# Design review: a minibinder against cytochrome c553

The target is cytochrome c553 from Xanthomonadales.

Target sequence: MAQNDAGPRPARLGLCAACHGEAGMGQAAGAPNLAGQREDYLRLALREYRDGRRAIPLMRAAIGPISEAELDQLAHWYSQQTPATAKDKP

Starting binder sequence: SNNVSKEDLIEFTALLLRLHALLYSGEKNSEEAKSLRRQIESFFRRKKIKSIPLKGAGLSLEISEESFKKSGGNNKEKIRILTLVAADMLQ

The two are predicted to dock like this:
């Protein structure tokens, strides 16, 4: 039996959860669902926001004070979330 | 009438996100949370902004230093709502 092991709740989770939700189901317009995305994709995307290759200034500003280790923890957390079904979003 | 630049709104929203992170984790009384609330309060004075009109996510809100001090700075859900509206406005 495989279990999702997201590890401990990241200390900075609330930074992301304001717009993306704790479980990675988007809460704001333009905030994509993160639940179950590949961990390597999420890590790459966060790097691209940080170095400006993804030109979303709010995302760069939001993650600027977060260490690489914390970003990795957040990417791992969201990669282990189970996406909600369509019926959970009318 | 609209003295809030896009750069100022980005700065304001980033401060809200950082405060939300601490409120979310139950750390509203931490020194970091107290410092963030002071930074948000001083933002209004530093930028000479009396209030910030926010329109987004189907809502129209206004936030001032006074209204932030009263209940917005310690209330996770109010901070989240302000953040969502501001983030949508920046889209």
């Amino acid at each position: 039996m495989a279990q999702n092991d997201a590890g401990p709740r990241p200390a900075r989770l609330g930074l992301c959860a304001a717009c993306h939700g704790e479980a990675g189901m988007g809460q704001a317009a333009g905030a994509p669902n993160l639940a179950g995305q590949r961990e390597d994709y999420l890590r790459l995307a966060l790097r691209e926001y940080r170095d400006g290759r993804r030109a979303i200034p709010l995302m760069r500003a939001a993650i600027g004070p977060i260490s690489e280790a914390e970003l990795d923890q957040l990417a791992h957390w969201y990669s282990q979330q189970t996406p909600a079904t369509a019926k959970d979003k009318p | 009438s609209n003295n809030v630049s896009k750069e100022d709104l980005i700065e304001f929203t980033a401060l809200l996100l950082r405060l939300h992170a601490l409120l979310y984790s139950g750390e509203k009384n931490s020194e970091e949370a107290k410092s963030l609330r002071r930074q948000i309060e001083s933002f209004f004075r530093r930028k000479k902004i009396k209030s910030i009109p926010l329109k987004g996510a189907g809502l129209s809100l206004e936030i001032s230093e006074e209204s932030f001090k009263k209940s917005g700075g310690n209330n996770k859900e109010k901070i989240r709502i302000l953040t969502l509206v501001a983030a949508d406005m920046l889209q």

Every structure and outcome here is a computed prediction of the interface, not a laboratory measurement.

## 1. Q91W

Q91, the binder's last residue, only grazes target A29 and G30. Q91W yields a binder predicted to grip the target less firmly than the starting design. The variant has no reliable docked position, perhaps because the bulky indole is hard to fit against this target loop. The swap is dropped.

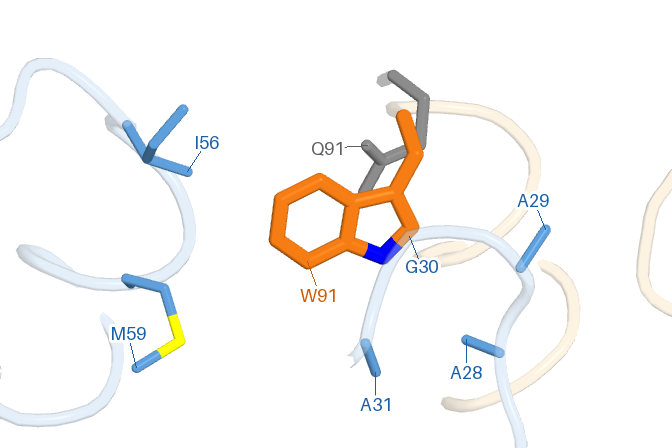
Q91W near target A29, G30 and I56, with the old side chain in gray, the new one in orange and target residues in blue. Each close-up shows one of several predicted models, with close polar atoms joined by dashes; the description keeps to bonds found in a majority of the models.

## 2. A21H+E32Q

A21, in binder helix 1, sits against target G14 and L15, while E32, in helix 2, brushes target R12. In the model, A21H+E32Q renders the binder far less sticky toward the target, and neither swap is kept. No dependable complex emerges. Histidine plausibly crowds a space suited to alanine, though E32Q may also contribute.

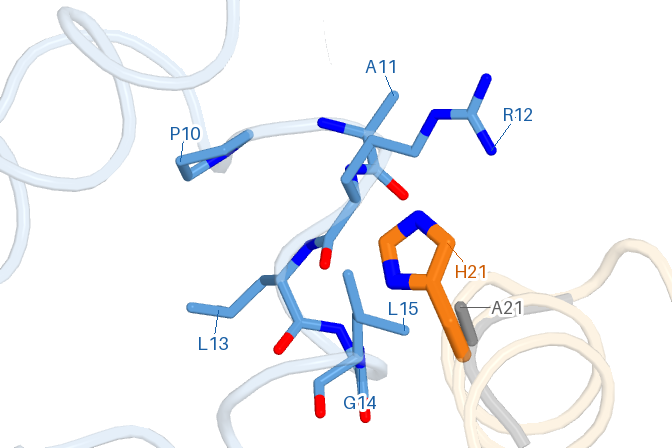
A21H laid onto the earlier design's pose, near target R12, G14 and L15.

## 3. L84K

L84, in binder helix 4, rests on target C19, Q27 and A28. On this prediction, L84K would make binding weaker, so leucine stays. The binder's placement becomes uncertain, probably because lysine brings a charge into a patch with no acidic partner for it.

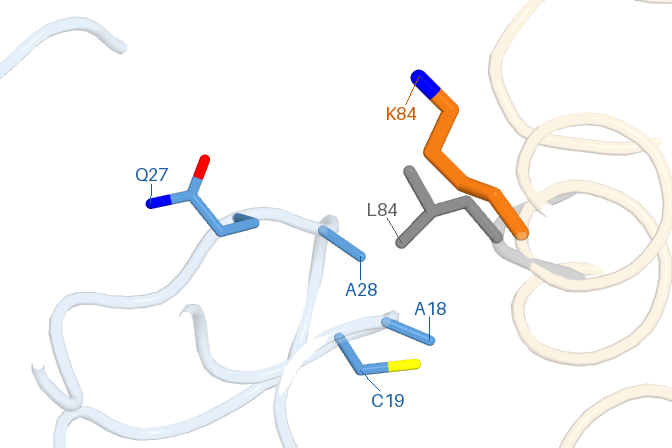
L84K beside target A18, C19, Q27 and A28.

## 4. H20N

H20, in binder helix 1, hydrogen-bonds to the backbone of target G14 and lies against target G14 and A18. The modelled interaction of the H20N variant loses a great deal of strength against the starting design, which stands. There is no trustworthy pose to inspect. Asparagine can form hydrogen bonds too, but it likely cannot replace the packing surface of the ring.

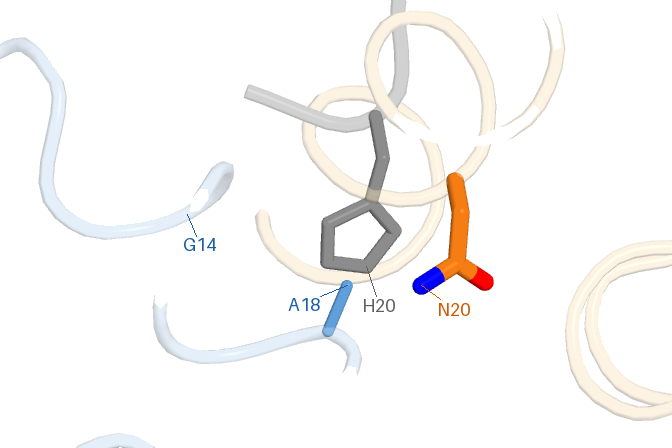
H20N beside target G14 and A18.

## 5. A14F

A14, in binder helix 1, makes only light contact with target L58 and A61. A14F gives a binder expected to hold the target less firmly than the best design so far, and is set aside. The model finds no convincing arrangement, which suggests too little room for a phenyl ring against this target helix.

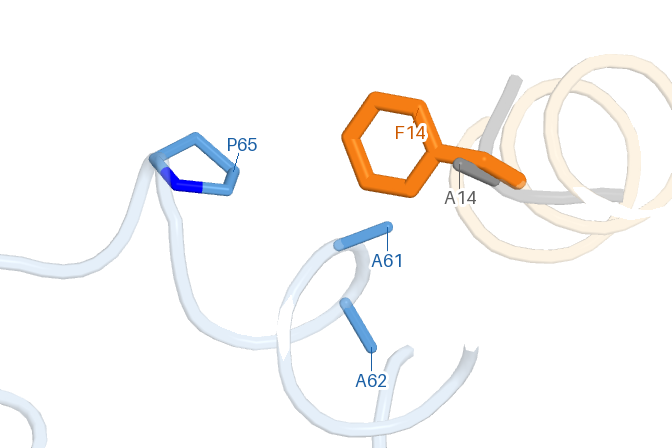
A14F near target A61, A62 and P65.

## 6. Q91F

This step returns to the binder's terminal Q91, which skims target A29 and G30. As modelled, Q91F leaves the binder about as sticky as before, so glutamine stays. The new ring settles against target G30 and L58. It seems easier to accommodate than tryptophan, but its added contacts bring no clear benefit.

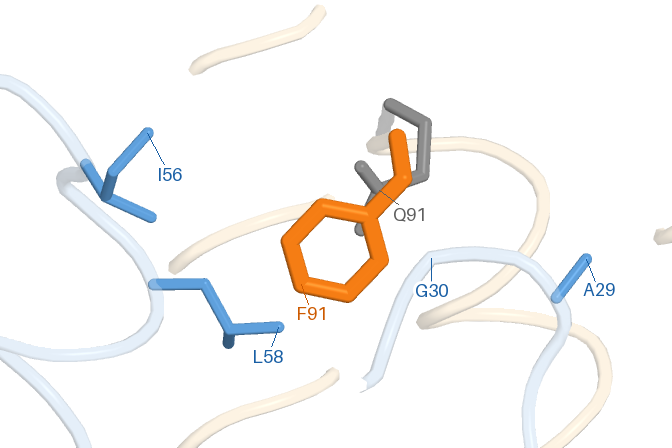
Q91F near target A29, G30, I56 and L58.

## 7. R18L

R18, in binder helix 1, lightly touches target L15 and P65. The prediction is that R18L would make binding much weaker, and arginine is retained. The variant cannot be placed with confidence. The sparse original contacts do not explain so large a loss, though arginine's reach and polar tip may matter.

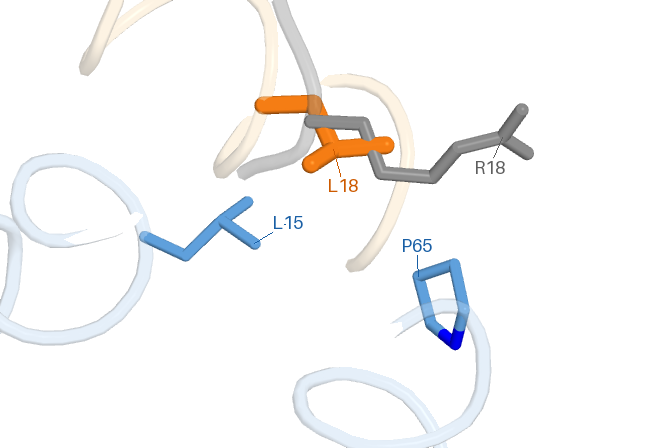
R18L near target L15 and P65.

## 8. T83I

T83, in binder helix 4, just reaches target A18. The computed interaction of the T83I variant gains a great deal of strength, making it the best design so far.

I83 now packs against target A18. Trading a hydroxyl for more hydrocarbon probably gives that alanine's methyl group a better partner. Elsewhere, binder R18 gains packing with target P65, while binder L17 eases off target L58 and binder L84 off target Q27, so a small resettling of the interface may also contribute.

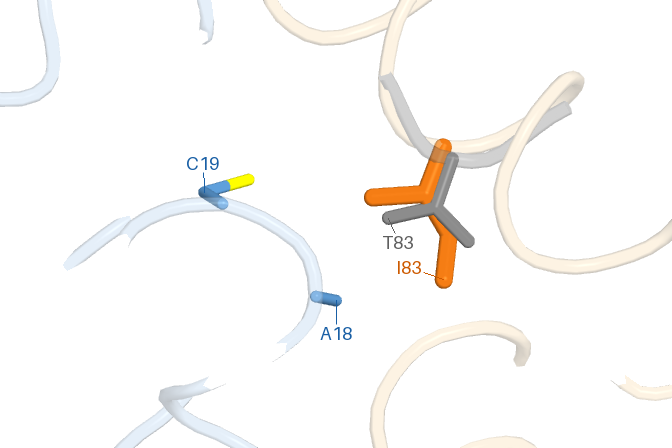
T83I beside target A18 and C19.

## 9. L17I+A57P

L17, in binder helix 1, now sits loosely among target L15, A18, L58 and A62. Binder A57 lies in a loop with no lasting target contact. L17I+A57P yields a binder predicted to grip less firmly than the best design so far, and both swaps are dropped.

I17 packs against target L15, L58 and A62, and the proline stays out of contact, so the contacts do not explain the loss. A beta-branched residue in the helix or a proline in the loop might strain the binder.

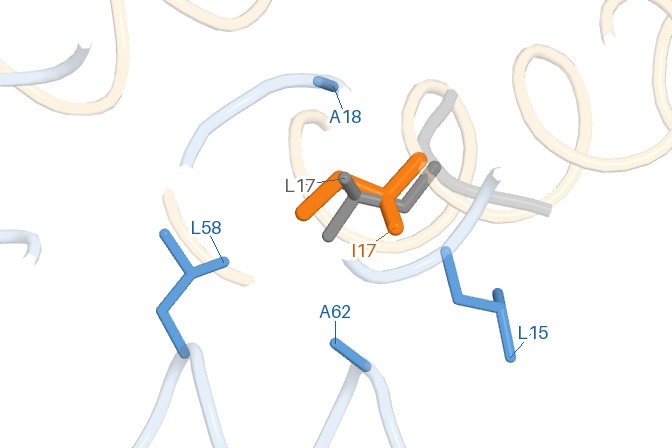
L17I among target L15, A18, L58 and A62.

## 10. S25A+D88V

S25, in binder helix 1, grazes target A11, and D88, in helix 4, lies against target A29. In the model, S25A+D88V makes the binder stickier toward the target, and both swaps are carried forward with T83I.

Each position keeps the same contact. Valine is plausibly a better neighbor for target A29 than a charged carboxylate, and alanine favors a helix more than serine does. The step does not separate their contributions.

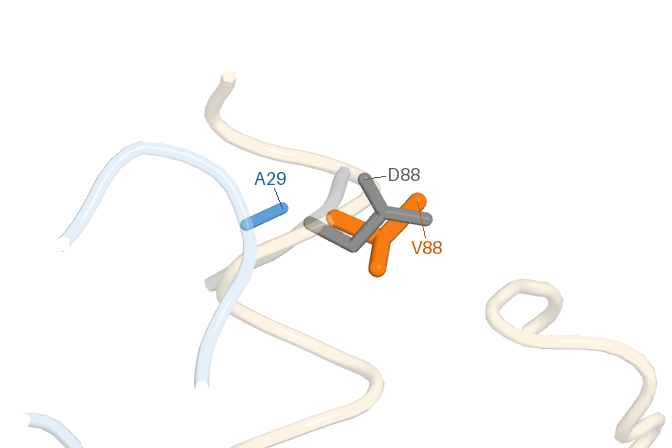
D88V beside target A29.

## 11. I10W+Y24R

In binder helix 1, I10 rests on target P57, while Y24 covers target L13, G14 and A17 and hydrogen-bonds to target E22. On this prediction, I10W+Y24R would make binding far weaker, and the pair is discarded. No reliable pose remains. Arginine could in principle pair with target E22 but may not replace tyrosine's broad packing, and tryptophan may be too large for its site.

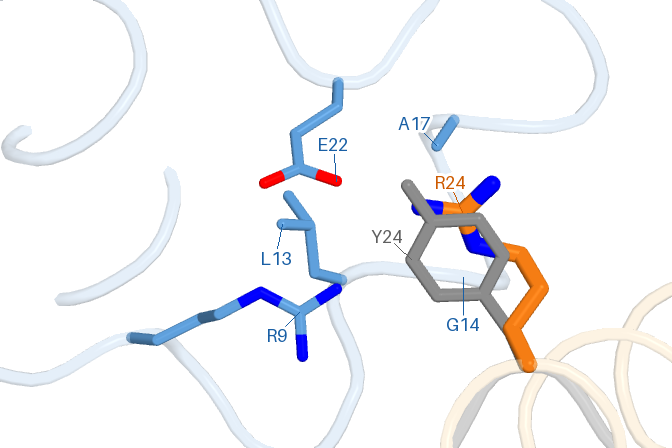
Y24R laid onto the earlier design's pose, near target R9, L13, G14, A17 and E22.

## 12. I10V

This swap trims one carbon from binder I10, which contacts target P57. The predicted interaction of the I10V variant roughly keeps the strength of the best design so far, and isoleucine stays. V10 meets target P57 and L58, and binder Y24 adds a hydrogen bond to target R9. The smaller branched side chain appears sufficient for this nonpolar patch.

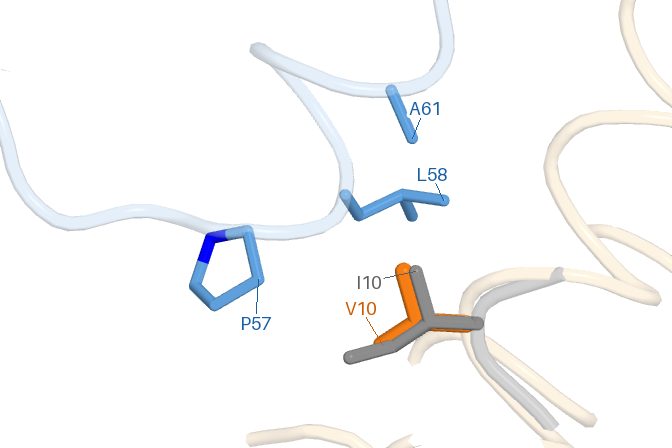
I10V near target P57, L58 and A61.

## 13. T13F

T13, in binder helix 1, leans on target L58. T13F produces a binder expected to hold on less firmly than the best design so far, so it is not kept. F13 reaches target L58 and A61, and binder L84 gains contact with target C19, but binder A14 loses its packing with target A61. The ring may be displacing a close fit between the helices.

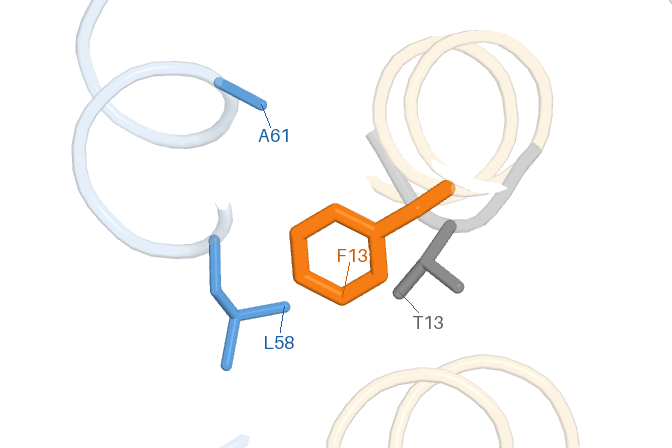
T13F beside target L58 and A61.

## 14. A14G+L90M

Binder A14 now sits against target A61, and L90, in binder helix 4, against target L58. As computed, A14G+L90M renders the binder far less sticky, and both swaps are dropped. The docking is too uncertain to assign contacts. Glycine removes a packing methyl and tends to loosen helices, while methionine is more flexible than leucine, so either could be responsible.

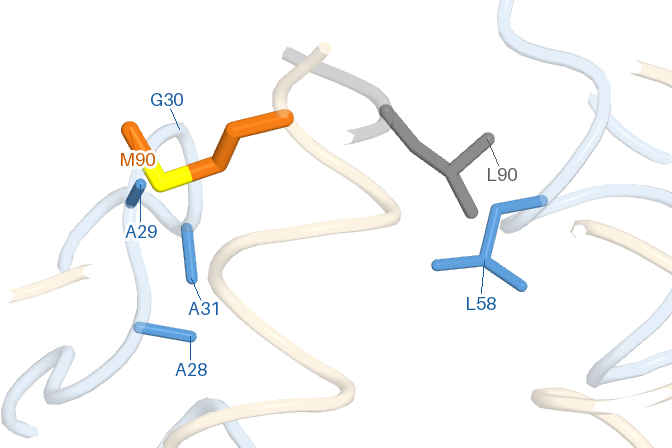
L90M laid onto the earlier design's pose, near target A29, G30 and L58.

## 15. H20N+V88S

Binder H20 packs against target G14 and A18 and hydrogen-bonds to that glycine's backbone, while binder V88 rests on target A29. By this prediction, H20N+V88S would make binding much weaker, so the best design so far is unchanged.

N20 keeps the hydrogen bond but loses the packing, and S88 only brushes target A29. Binder R80 loses both its packing and its backbone hydrogen bond with target A18, and binder Y24 comes off target L13. Together with step 4, this suggests that the hydrogen bond alone cannot stand in for histidine, although V88S may add to the loss.

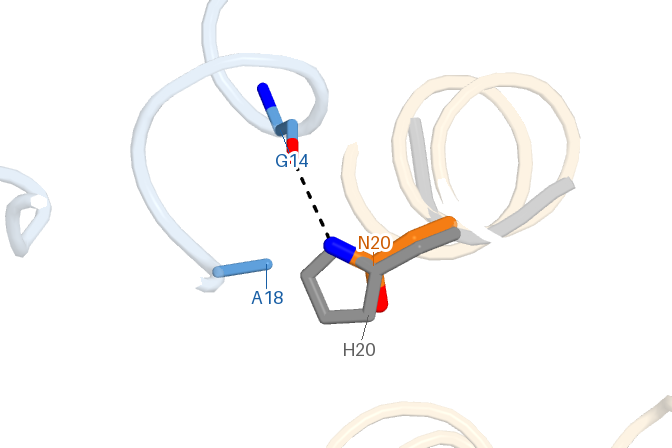
H20N near target G14 and A18.

## 16. L22Y

L22, in binder helix 1, has no consistent contact with the target. The modelled interaction of the L22Y variant gains strength over the best design so far, and the swap is carried forward.

Y22 lies against target R12, which also forms a salt bridge with binder loop residue E27. Binder A21 gives up its packing with target G14. Aromatic rings suit arginine, and this one may hold it where the glutamate can reach.

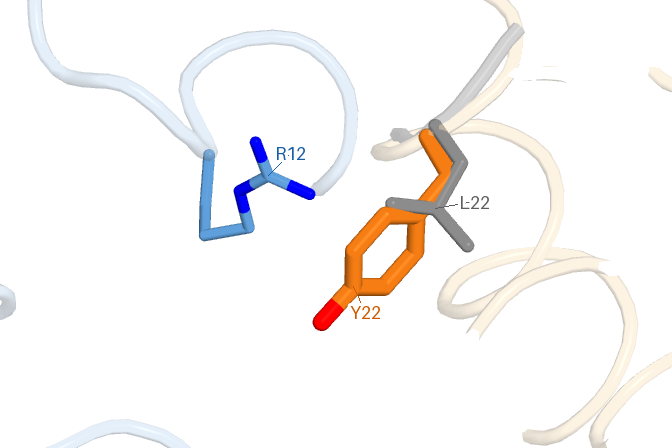
L22Y beside target R12.

## 17. I10V

With binder Y22 in place, binder I10 contacts both target P57 and L58. I10V yields a binder predicted to grip about as firmly as the best design so far, and is not adopted. Valine keeps both contacts, which supports the reading from step 12 that the extra carbon is dispensable.

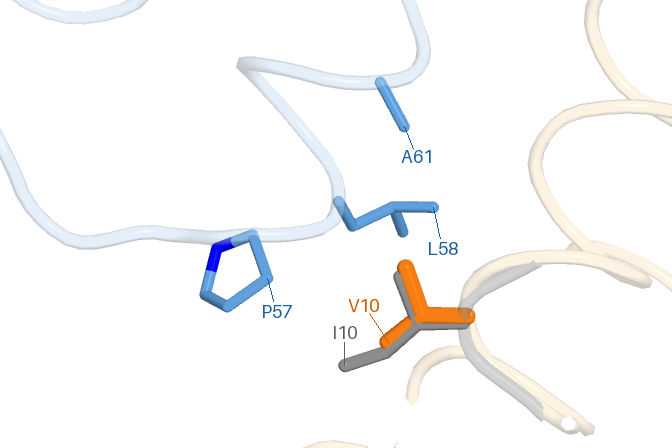
I10V beside target P57, L58 and A61.

## 18. S35K

S35, in binder helix 2, makes no sustained contact with the target. In the model, S35K leaves the binder far less sticky, so serine stays. K35 does not engage the target either, and binder I10 loses its packing with target L58. These contacts do not account for so large a drop, and the effect may be indirect.

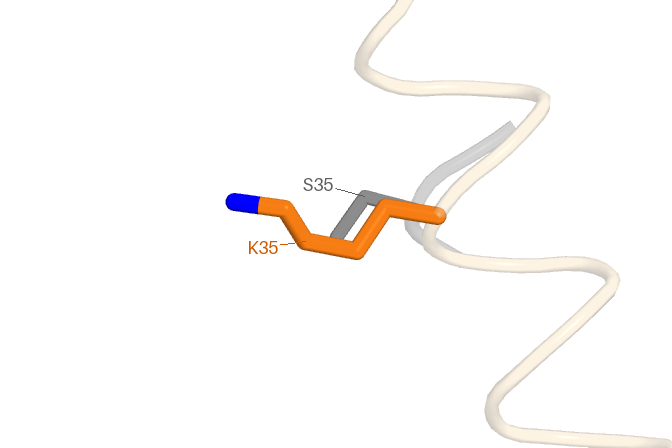
S35K, with no target residue close enough to be drawn.

## The resulting design and what the target favors

The best design overall carries L22Y+S25A+T83I+D88V. It is predicted to bind far more strongly than the starting design, with a confidently modelled interface.

Final binder sequence: SNNVSKEDLIEFTALLLRLHAYLYAGEKNSEEAKSLRRQIESFFRRKKIKSIPLKGAGLSLEISEESFKKSGGNNKEKIRILILVAAVMLQ

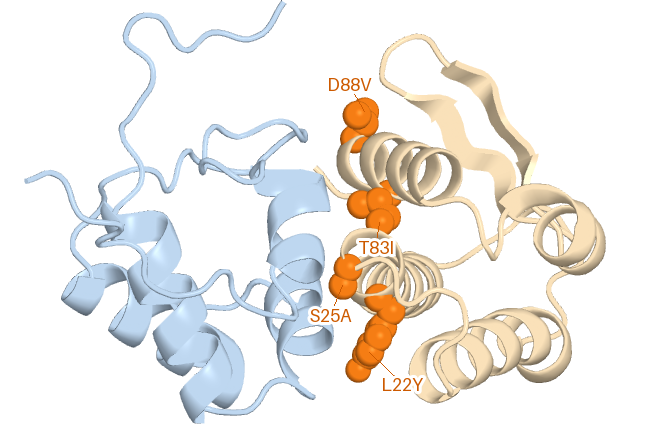
The whole final complex, with the target in pale blue, the binder in pale orange and the side chains that differ from the start as orange spheres.

Binder helices 1 and 4 carry the interface. Along helix 1, the predictions favor compact side chains facing target P57, L58 and A61: isoleucine or valine at 10, threonine at 13 and alanine at 14, with leucine retained at 17. They favor arginine at 18, which in the final model hydrogen-bonds to the backbone of target A61, and histidine at 20 for both packing and a backbone hydrogen bond at target G14. Tyrosine at 22 works alongside binder E27 to engage target R12. A small residue at 21 and a tyrosine at 24 reaching target E22 also appear preferred, though each is changed only as part of a pair.

On binder helix 4, the predictions favor nonpolar side chains against the target's alanines: I83 on target A18, L84 on target A28 and, with less direct evidence, V88 on target A29. Binder R80, never swapped, adds hydrogen bonds to target Q27 and the backbone of target A18.

The predictions disfavor phenylalanine at binder positions 13 and 14, leucine at 18, asparagine at 20, lysine at 35 or 84, and tryptophan at 91. Overall, they favor side chains sized to the target's small nonpolar residues, with the binder's polar contacts left intact.